Engineer: A phenylalanine sits among acidic side chains on one helix of our target, a TetR family transcriptional regulator.

The target sequence: MSEKQRNKAESPNRKIILIDTTLSLAGELGWPSVTLQLIGKTANVPLSEVSAIFSSKWDILEAFRERTDLLLTAGKSANLSGQSAKDRLFDILMARIEIIEPWKAGIGSIARHAVAQPITGIRLFTSLNKSMECMIEHVNAKIQGPGKLIQSRGLTLIYLLVLRRWIGDHSSDLGPTMAELNERLISADQLISRICGWRKYQA

The starting nanobody: QVQLQESGGGLVQPGGSLRLSCAASGSTFSRYWFGWYRQPPGKQREWVATITVLGLTRYADSVKGRFAISRDNAKNTVYLQMNDLKPEDTAVYYCNARYPSSSSWGQGTQVTVSS

Backbone model:
Amino acid sequence: MSEKQRNKAESPNRKIILIDTTLSLAGELGWPSVTLQLIGKTANVPLSEVSAIFSSKWDILEAFRERTDLLLTAGKSANLSGQSAKDRLFDILMARIEIIEPWKAGIGSIARHAVAQPITGIRLFTSLNKSMECMIEHVNAKIQGPGKLIQSRGLTLIYLLVLRRWIGDHSSDLGPTMAELNERLISADQLISRICGWRKYQA
Amino acid sequence: QVQLQESGGGLVQPGGSLRLSCAASGSTFSRYWFGWYRQPPGKQREWVATITVLGLTRYADSVKGRFAISRDNAKNTVYLQMNDLKPEDTAVYYCNARYPSSSSWGQGTQVTVSS
């Protein structure tokens, strides 16, 4: 392939490499130590090209979130019949956790930084809320009634509690993480039933 | 409840290959996460590989690059392709299905790697 054709075709591959390098460095060195210069050096990408794609390491983390969501939704979810909305949410959120498993150490470092830095915590919550809206829509799990106004925020809080469990879950089958998600979704489903009366999740 | 039956085990020389199958029945196959586990002689059961509902895979470090897990939702079957087998891979191999906090296990199939 010519150099021009290769450069056009490689822009998505360069994003992938920069994202993966960023998460790996966060795990190895800690999130505060990660810089665009270090990412470029480690990925063998000139800093000028890194800066052309991403303005900051936070933009790279946002791209990681977007990539994760795209992987979950790209291969159309086939069979929603016969499953409750709670079960559909369980399935997609556990799949989301499996997608991010290779970067558990990096995500753990970012999470520790967010606990120490309230502005970072708000940024991550706001970003993850976009993902939870995407997950709810993808599996057709929007609720009816008064709880719908806060559904994505409530799911974001559940997901963050599950991520906290997951960061400490070193089991091979993620049993503790699955149990936490299942318990939280059951509790949320019961609360919605009490607020909405007999109405439940609608398709 | 899903019912699981493993097959494809046997005796193989070092460097050889085997393909294990896990046939599932009784419940909706496509909603389950599947894994392969193994129990070497005199040792505790250890994790080998996992495949999610979406087909994403993870492997134990000891088998990464040599083993491949896959699923065929049309045939309700999970596979474990085992290549470049070593004597330390000798074990009873178990199929596992999980959803959500419950799990089902097969009866196991023996894999023996010896010259």

Analyst: All structures and outcomes here are computed, so real binding may differ. Numbering runs sequentially along each chain, without an antibody scheme.

Engineer: Is binding up, down or flat after the binder replacements L54M, L56I, R98E and Y99F?

Analyst: Down, in the prediction. Neither this CDR2 and CDR3 mutant nor the start docks reliably, so contacts cannot say why. The start remains the parent, our best design so far.

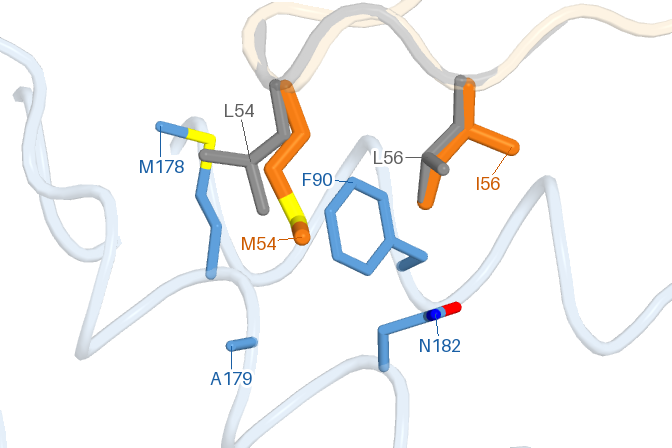
L54M and L56I near target Phe90 and Met178, old binder overlaid on the new pose, with old side chains gray, new ones orange and target residues blue. Each close-up shows one of several predicted models, with close polar atoms joined by dashes; the text follows the consensus of the predictions, so the two can differ.

Engineer: Would I regret ordering R98Y, Y99L and S101T?

Analyst: Probably; predicted binding gets worse. CDR3 loses a positive charge, but there is no dependable pose to interpret.

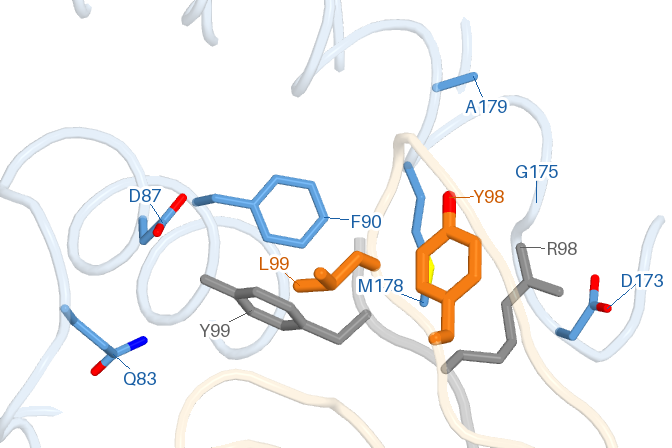
R98Y and Y99L near target Phe90 and Asp173.

Engineer: How does L54V with Y99K compare with the parent?

Analyst: It is expected to bind more weakly. A leucine shrinks and a ring gives way to a charge, with placement still uncertain.

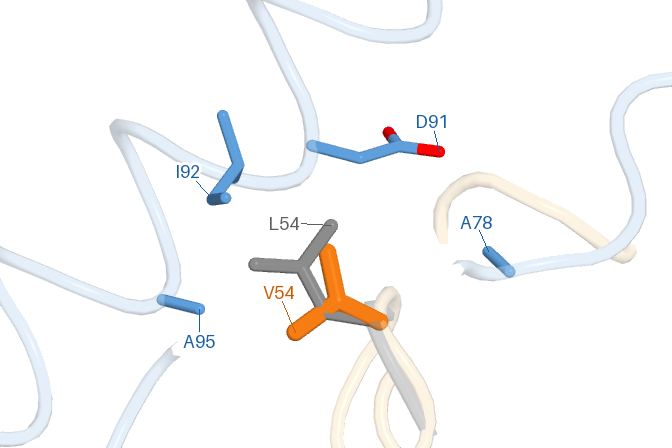
L54V near target Ile92 and Ala95, old binder overlaid on the new pose.

Engineer: What do R31K and R98V do to the complex?

Analyst: They weaken it, as modelled. CDR1 and CDR3 each lose an arginine, and the unsettled pose offers no explanation.

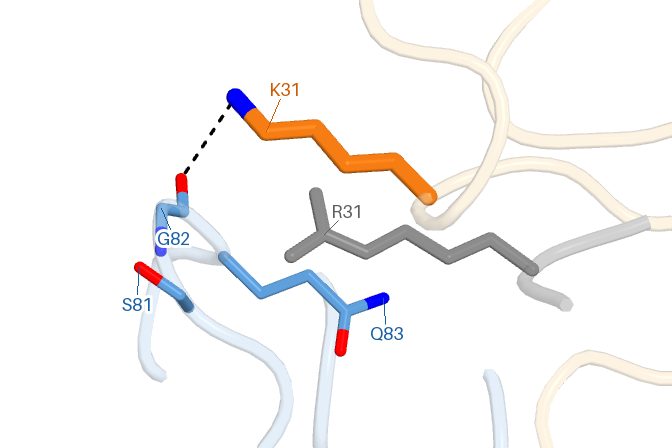
R31K near target Ser81, Gly82 and Gln83.

Engineer: Do W33Y and Y99S raise binding?

Analyst: They do in the prediction, making this the parent. A definite pose appears, with binder Tyr33 hydrogen-bonding to the backbone of target Asp91 and Ala95 and resting against Met94 and Met178. Binder Ser99 only grazes that last methionine. Tyrosine may fit better than the bulkier tryptophan, though either replacement could be responsible.

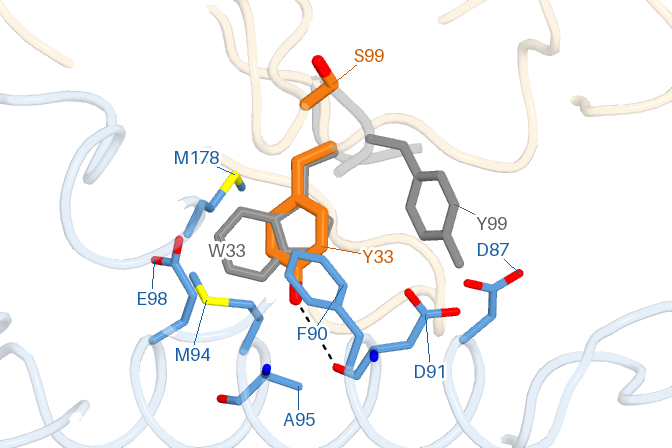
W33Y and Y99S near target Asp91, Met94, Ala95 and Met178.

Engineer: Up, down or flat after T52I and R98M?

Analyst: Predicted binding is far down, and the pose becomes unreliable. The parent's Arg98 forms a salt bridge with target Glu98 and a hydrogen bond to the Asp173 backbone. Methionine can replace neither, a plausible cause, although binder Ile52 may contribute.

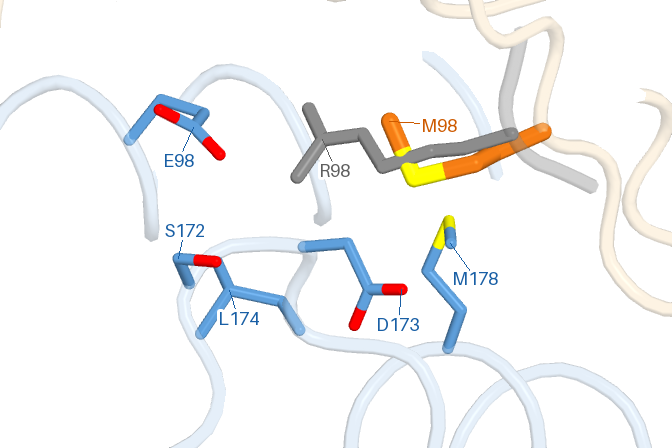
R98M near target Glu98, Asp173 and Met178.

Engineer: Would I regret R98K, S99Y and P100K?

Analyst: No, computed binding improves greatly, and this becomes the parent. Binder Lys98 pairs with target Asp173, where arginine paired with Glu98. Binder Tyr99 meets target Phe90 and hydrogen-bonds to Asp91. Binder Lys100 keeps proline's contacts with target Phe90 and Asn182 and adds a salt bridge to Asp87, despite nearby Lys86.

The pose also shifts, moving binder Tyr33 from target Asp91 and Met94 toward Glu98, Asp173 and Leu174. Positive charge seems to suit this acidic surface, but no replacement earns sole credit.

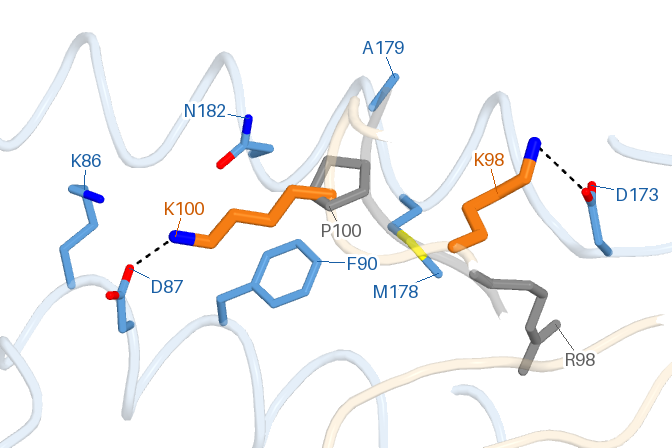
P100K and R98K near target Lys86, Asp87 and Asp173.

Engineer: How does the V53P, K98R mutant bind?

Analyst: Far more weakly than the parent, by prediction. Binder Arg98 keeps the salt bridge to target Asp173, but binder Tyr33 leaves target Asp173 and Leu174, and binder Leu56 leaves target Glu101. Proline may distort CDR2.

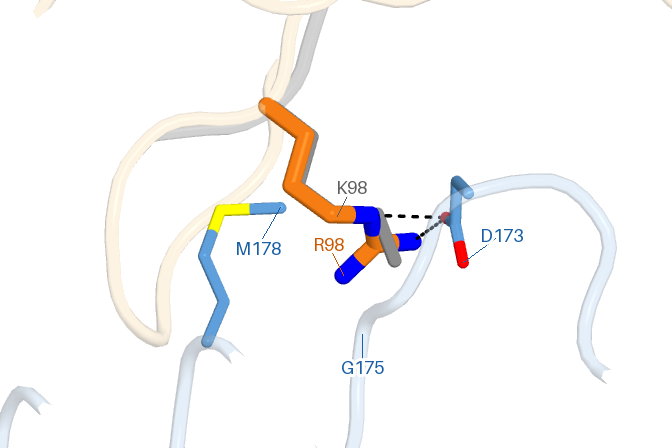
K98R near target Asp173, Gly175 and Met178.

Engineer: What do L54I, G55Y and S101K do to the complex?

Analyst: They are predicted to weaken it sharply. Binder position 54 loses its backbone hydrogen bond to target Glu98, binder Tyr55 finds no steady partner, and binder Thr50 and Leu56 lose packing. A new salt bridge from binder Lys101 to target Glu183 apparently cannot compensate.

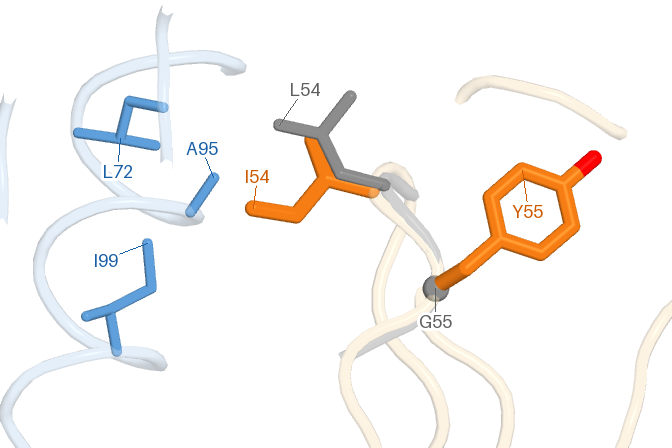
L54I and G55Y near target Ala95 and Ile99, old binder overlaid on the new pose.

Engineer: Do V53H, L54R and R58H raise binding?

Analyst: They don't; modelled binding falls steeply. The parent's Leu54 covers target Ala95, Glu98 and Ile99, while arginine keeps only the alanine, perhaps because its charge suits the nonpolar surface poorly. Binder His58 also loses arginine's hydrogen bond to the target Ser171 backbone.

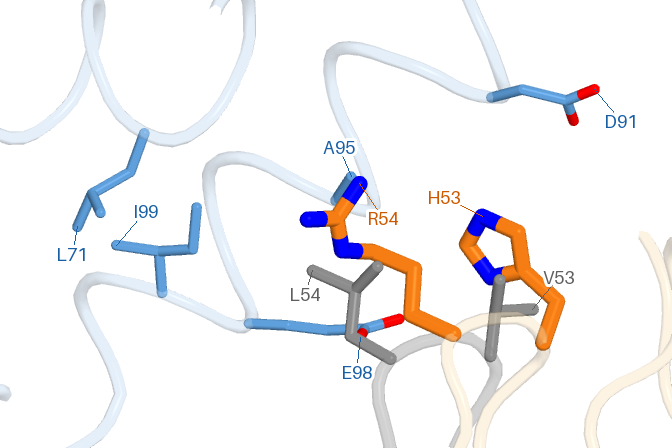
L54R and V53H near target Ala95, Glu98 and Ile99.

Engineer: Which way does binding go with L56N, K98G, K100R and S101T?

Analyst: Far down, as computed, with no trustworthy pose. Glycine cannot reproduce binder Lys98's salt bridge to target Asp173, and asparagine may poorly replace binder Leu56 against target Glu101. The effects cannot be separated.

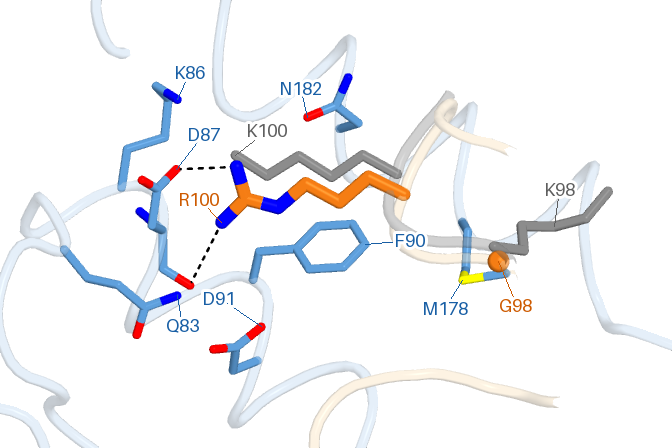
K100R and K98G near target Asp87, Phe90 and Met178.

Engineer: Would I regret ordering R31Y, L54F and K98R?

Analyst: Probably; expected binding gets much worse and docking turns uncertain. Tyrosine cannot keep binder Arg31's salt bridge to target Asp91, and phenylalanine may be too bulky for binder Leu54's place.

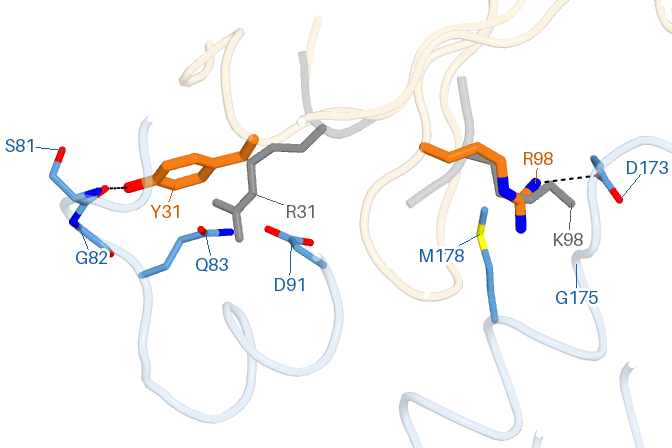
R31Y and K98R near target Gln83, Asp91 and Asp173.

Engineer: How does Y33D with L56I compare?

Analyst: It is predicted to bind far more weakly, without a settled pose. The parent's Tyr33 lies against target Glu98, Asp173, Leu174 and Met178. Aspartate removes the ring and probably repels those two acids, though L56I may matter too.

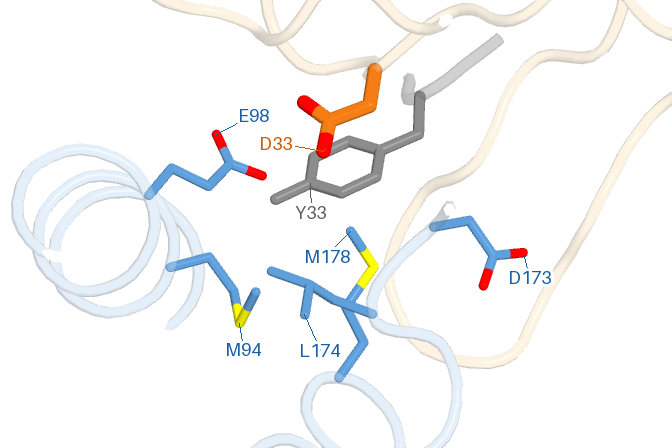
Y33D near target Glu98, Asp173 and Leu174.

Engineer: What do Y33M, L54H and Y99N do to the complex?

Analyst: They greatly weaken the modelled complex and leave its arrangement unclear. The parent's two tyrosines supply packing and hydrogen bonds to target Glu98 and Asp91. Losing both rings while making binder position 54 more polar probably removes too much.

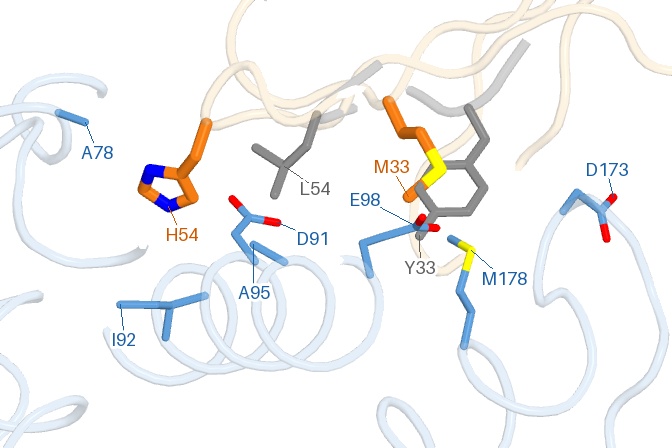
Y33M and L54H near target Ala95, Glu98 and Met178.

Engineer: Do T28G, T52A, K98R and S101I raise binding?

Analyst: They do, by prediction, and this mutant becomes the parent. Binder Arg98 keeps the salt bridge to target Asp173 and adds packing against Gly175 and Met178. Binder Ile101 rests on target Ala179, where serine only brushed Asn182. Binder position 28 makes no lasting contact either way.

Binder positions 52 and 33 lose hydrogen bonds to target Glu98, while the binder's Gly55 backbone gains one, and framework Tyr37 engages target Ser172. Added packing may explain the gain, but K98R also appears in weaker mutants and is never isolated.

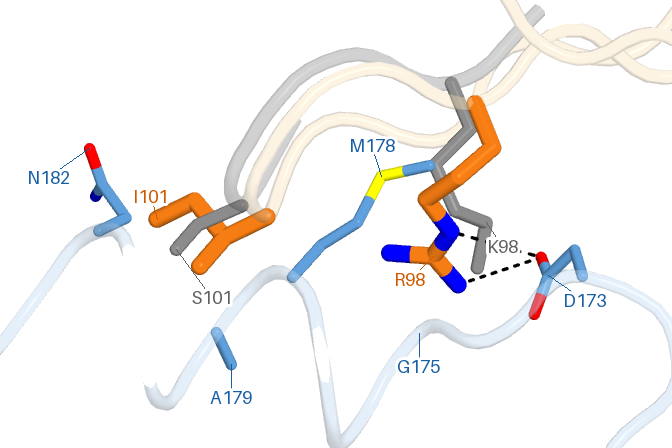
K98R and S101I near target Asp173, Met178 and Ala179.

Engineer: Up, down or flat after R31K, A52L and L54P?

Analyst: Far down in the prediction, with no reliable docking. Proline lacks the amide hydrogen that binder Leu54 probably donates to target Glu98, and binder Leu52 may crowd that glutamate. Binder Lys31 keeps its charge but has less reach toward target Asp91.

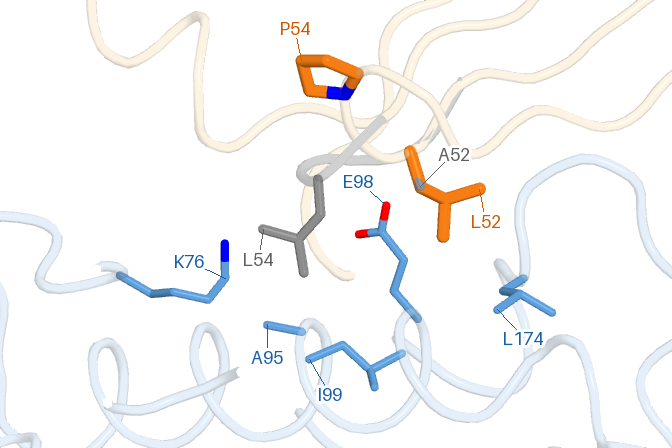
L54P and A52L near target Ala95, Glu98 and Ile99, mutant overlaid on the parent's pose.

Engineer: Would I regret L56A, Y99K and K100Q?

Analyst: Probably; predicted binding gets much worse. Binder Lys99 loses tyrosine's hold on target Phe90 and Asp91. Binder Gln100 reduces the salt bridge with target Asp87 to a hydrogen bond, and binder Ala56 no longer reaches target Glu101. Each loss may contribute.

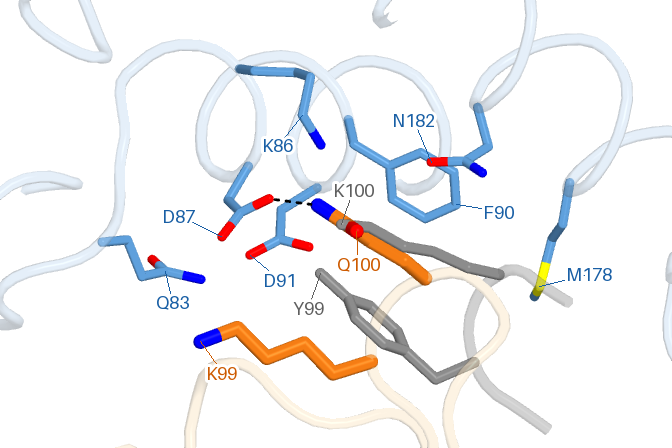
K100Q and Y99K near target Asp87, Phe90 and Asp91.

Engineer: Which design is best overall?

Analyst: The current parent, predicted to bind far better than the start. It carries T28G, W33Y, T52A, P100K and S101I, with its original Arg98 and Tyr99 restored.

Its sequence: QVQLQESGGGLVQPGGSLRLSCAASGSGFSRYYFGWYRQPPGKQREWVATIAVLGLTRYADSVKGRFAISRDNAKNTVYLQMNDLKPEDTAVYYCNARYKISSSWGQGTQVTVSS

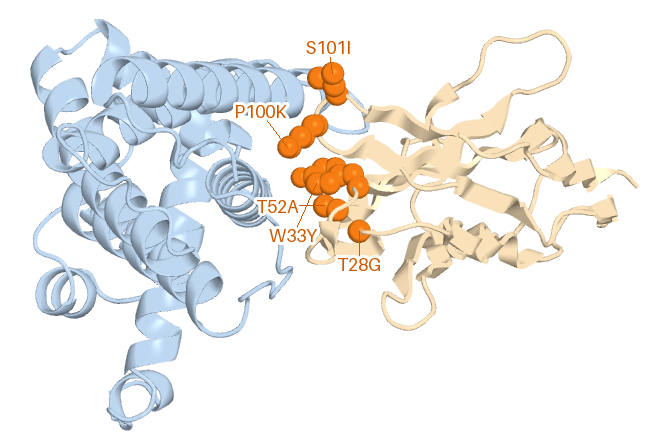
The final complex, target pale blue and binder pale orange, with side chains that differ from the start as orange spheres.

Engineer: What does this target want from a binder?

Analyst: The predictions favor positive side chains at binder positions 31, 98 and 100, facing target Asp91, Asp173 and Asp87 respectively. They favor tyrosine at binder 33, against target Leu174 and Met178, and at binder 99, against target Phe90 and Asp91.

In CDR2, they favor a small residue at 52 and leucines at 54 and 56, with the backbone from 53 to 56 hydrogen-bonding to target Glu98. Binder Tyr37, Trp47, Thr50 and Arg58 hold the target loop around Ser172.

Since the replacements come in groups, the cautions are inferences: avoid proline or added bulk in CDR2, an acid at binder 33, and neutral replacements for the three salt-bridging residues.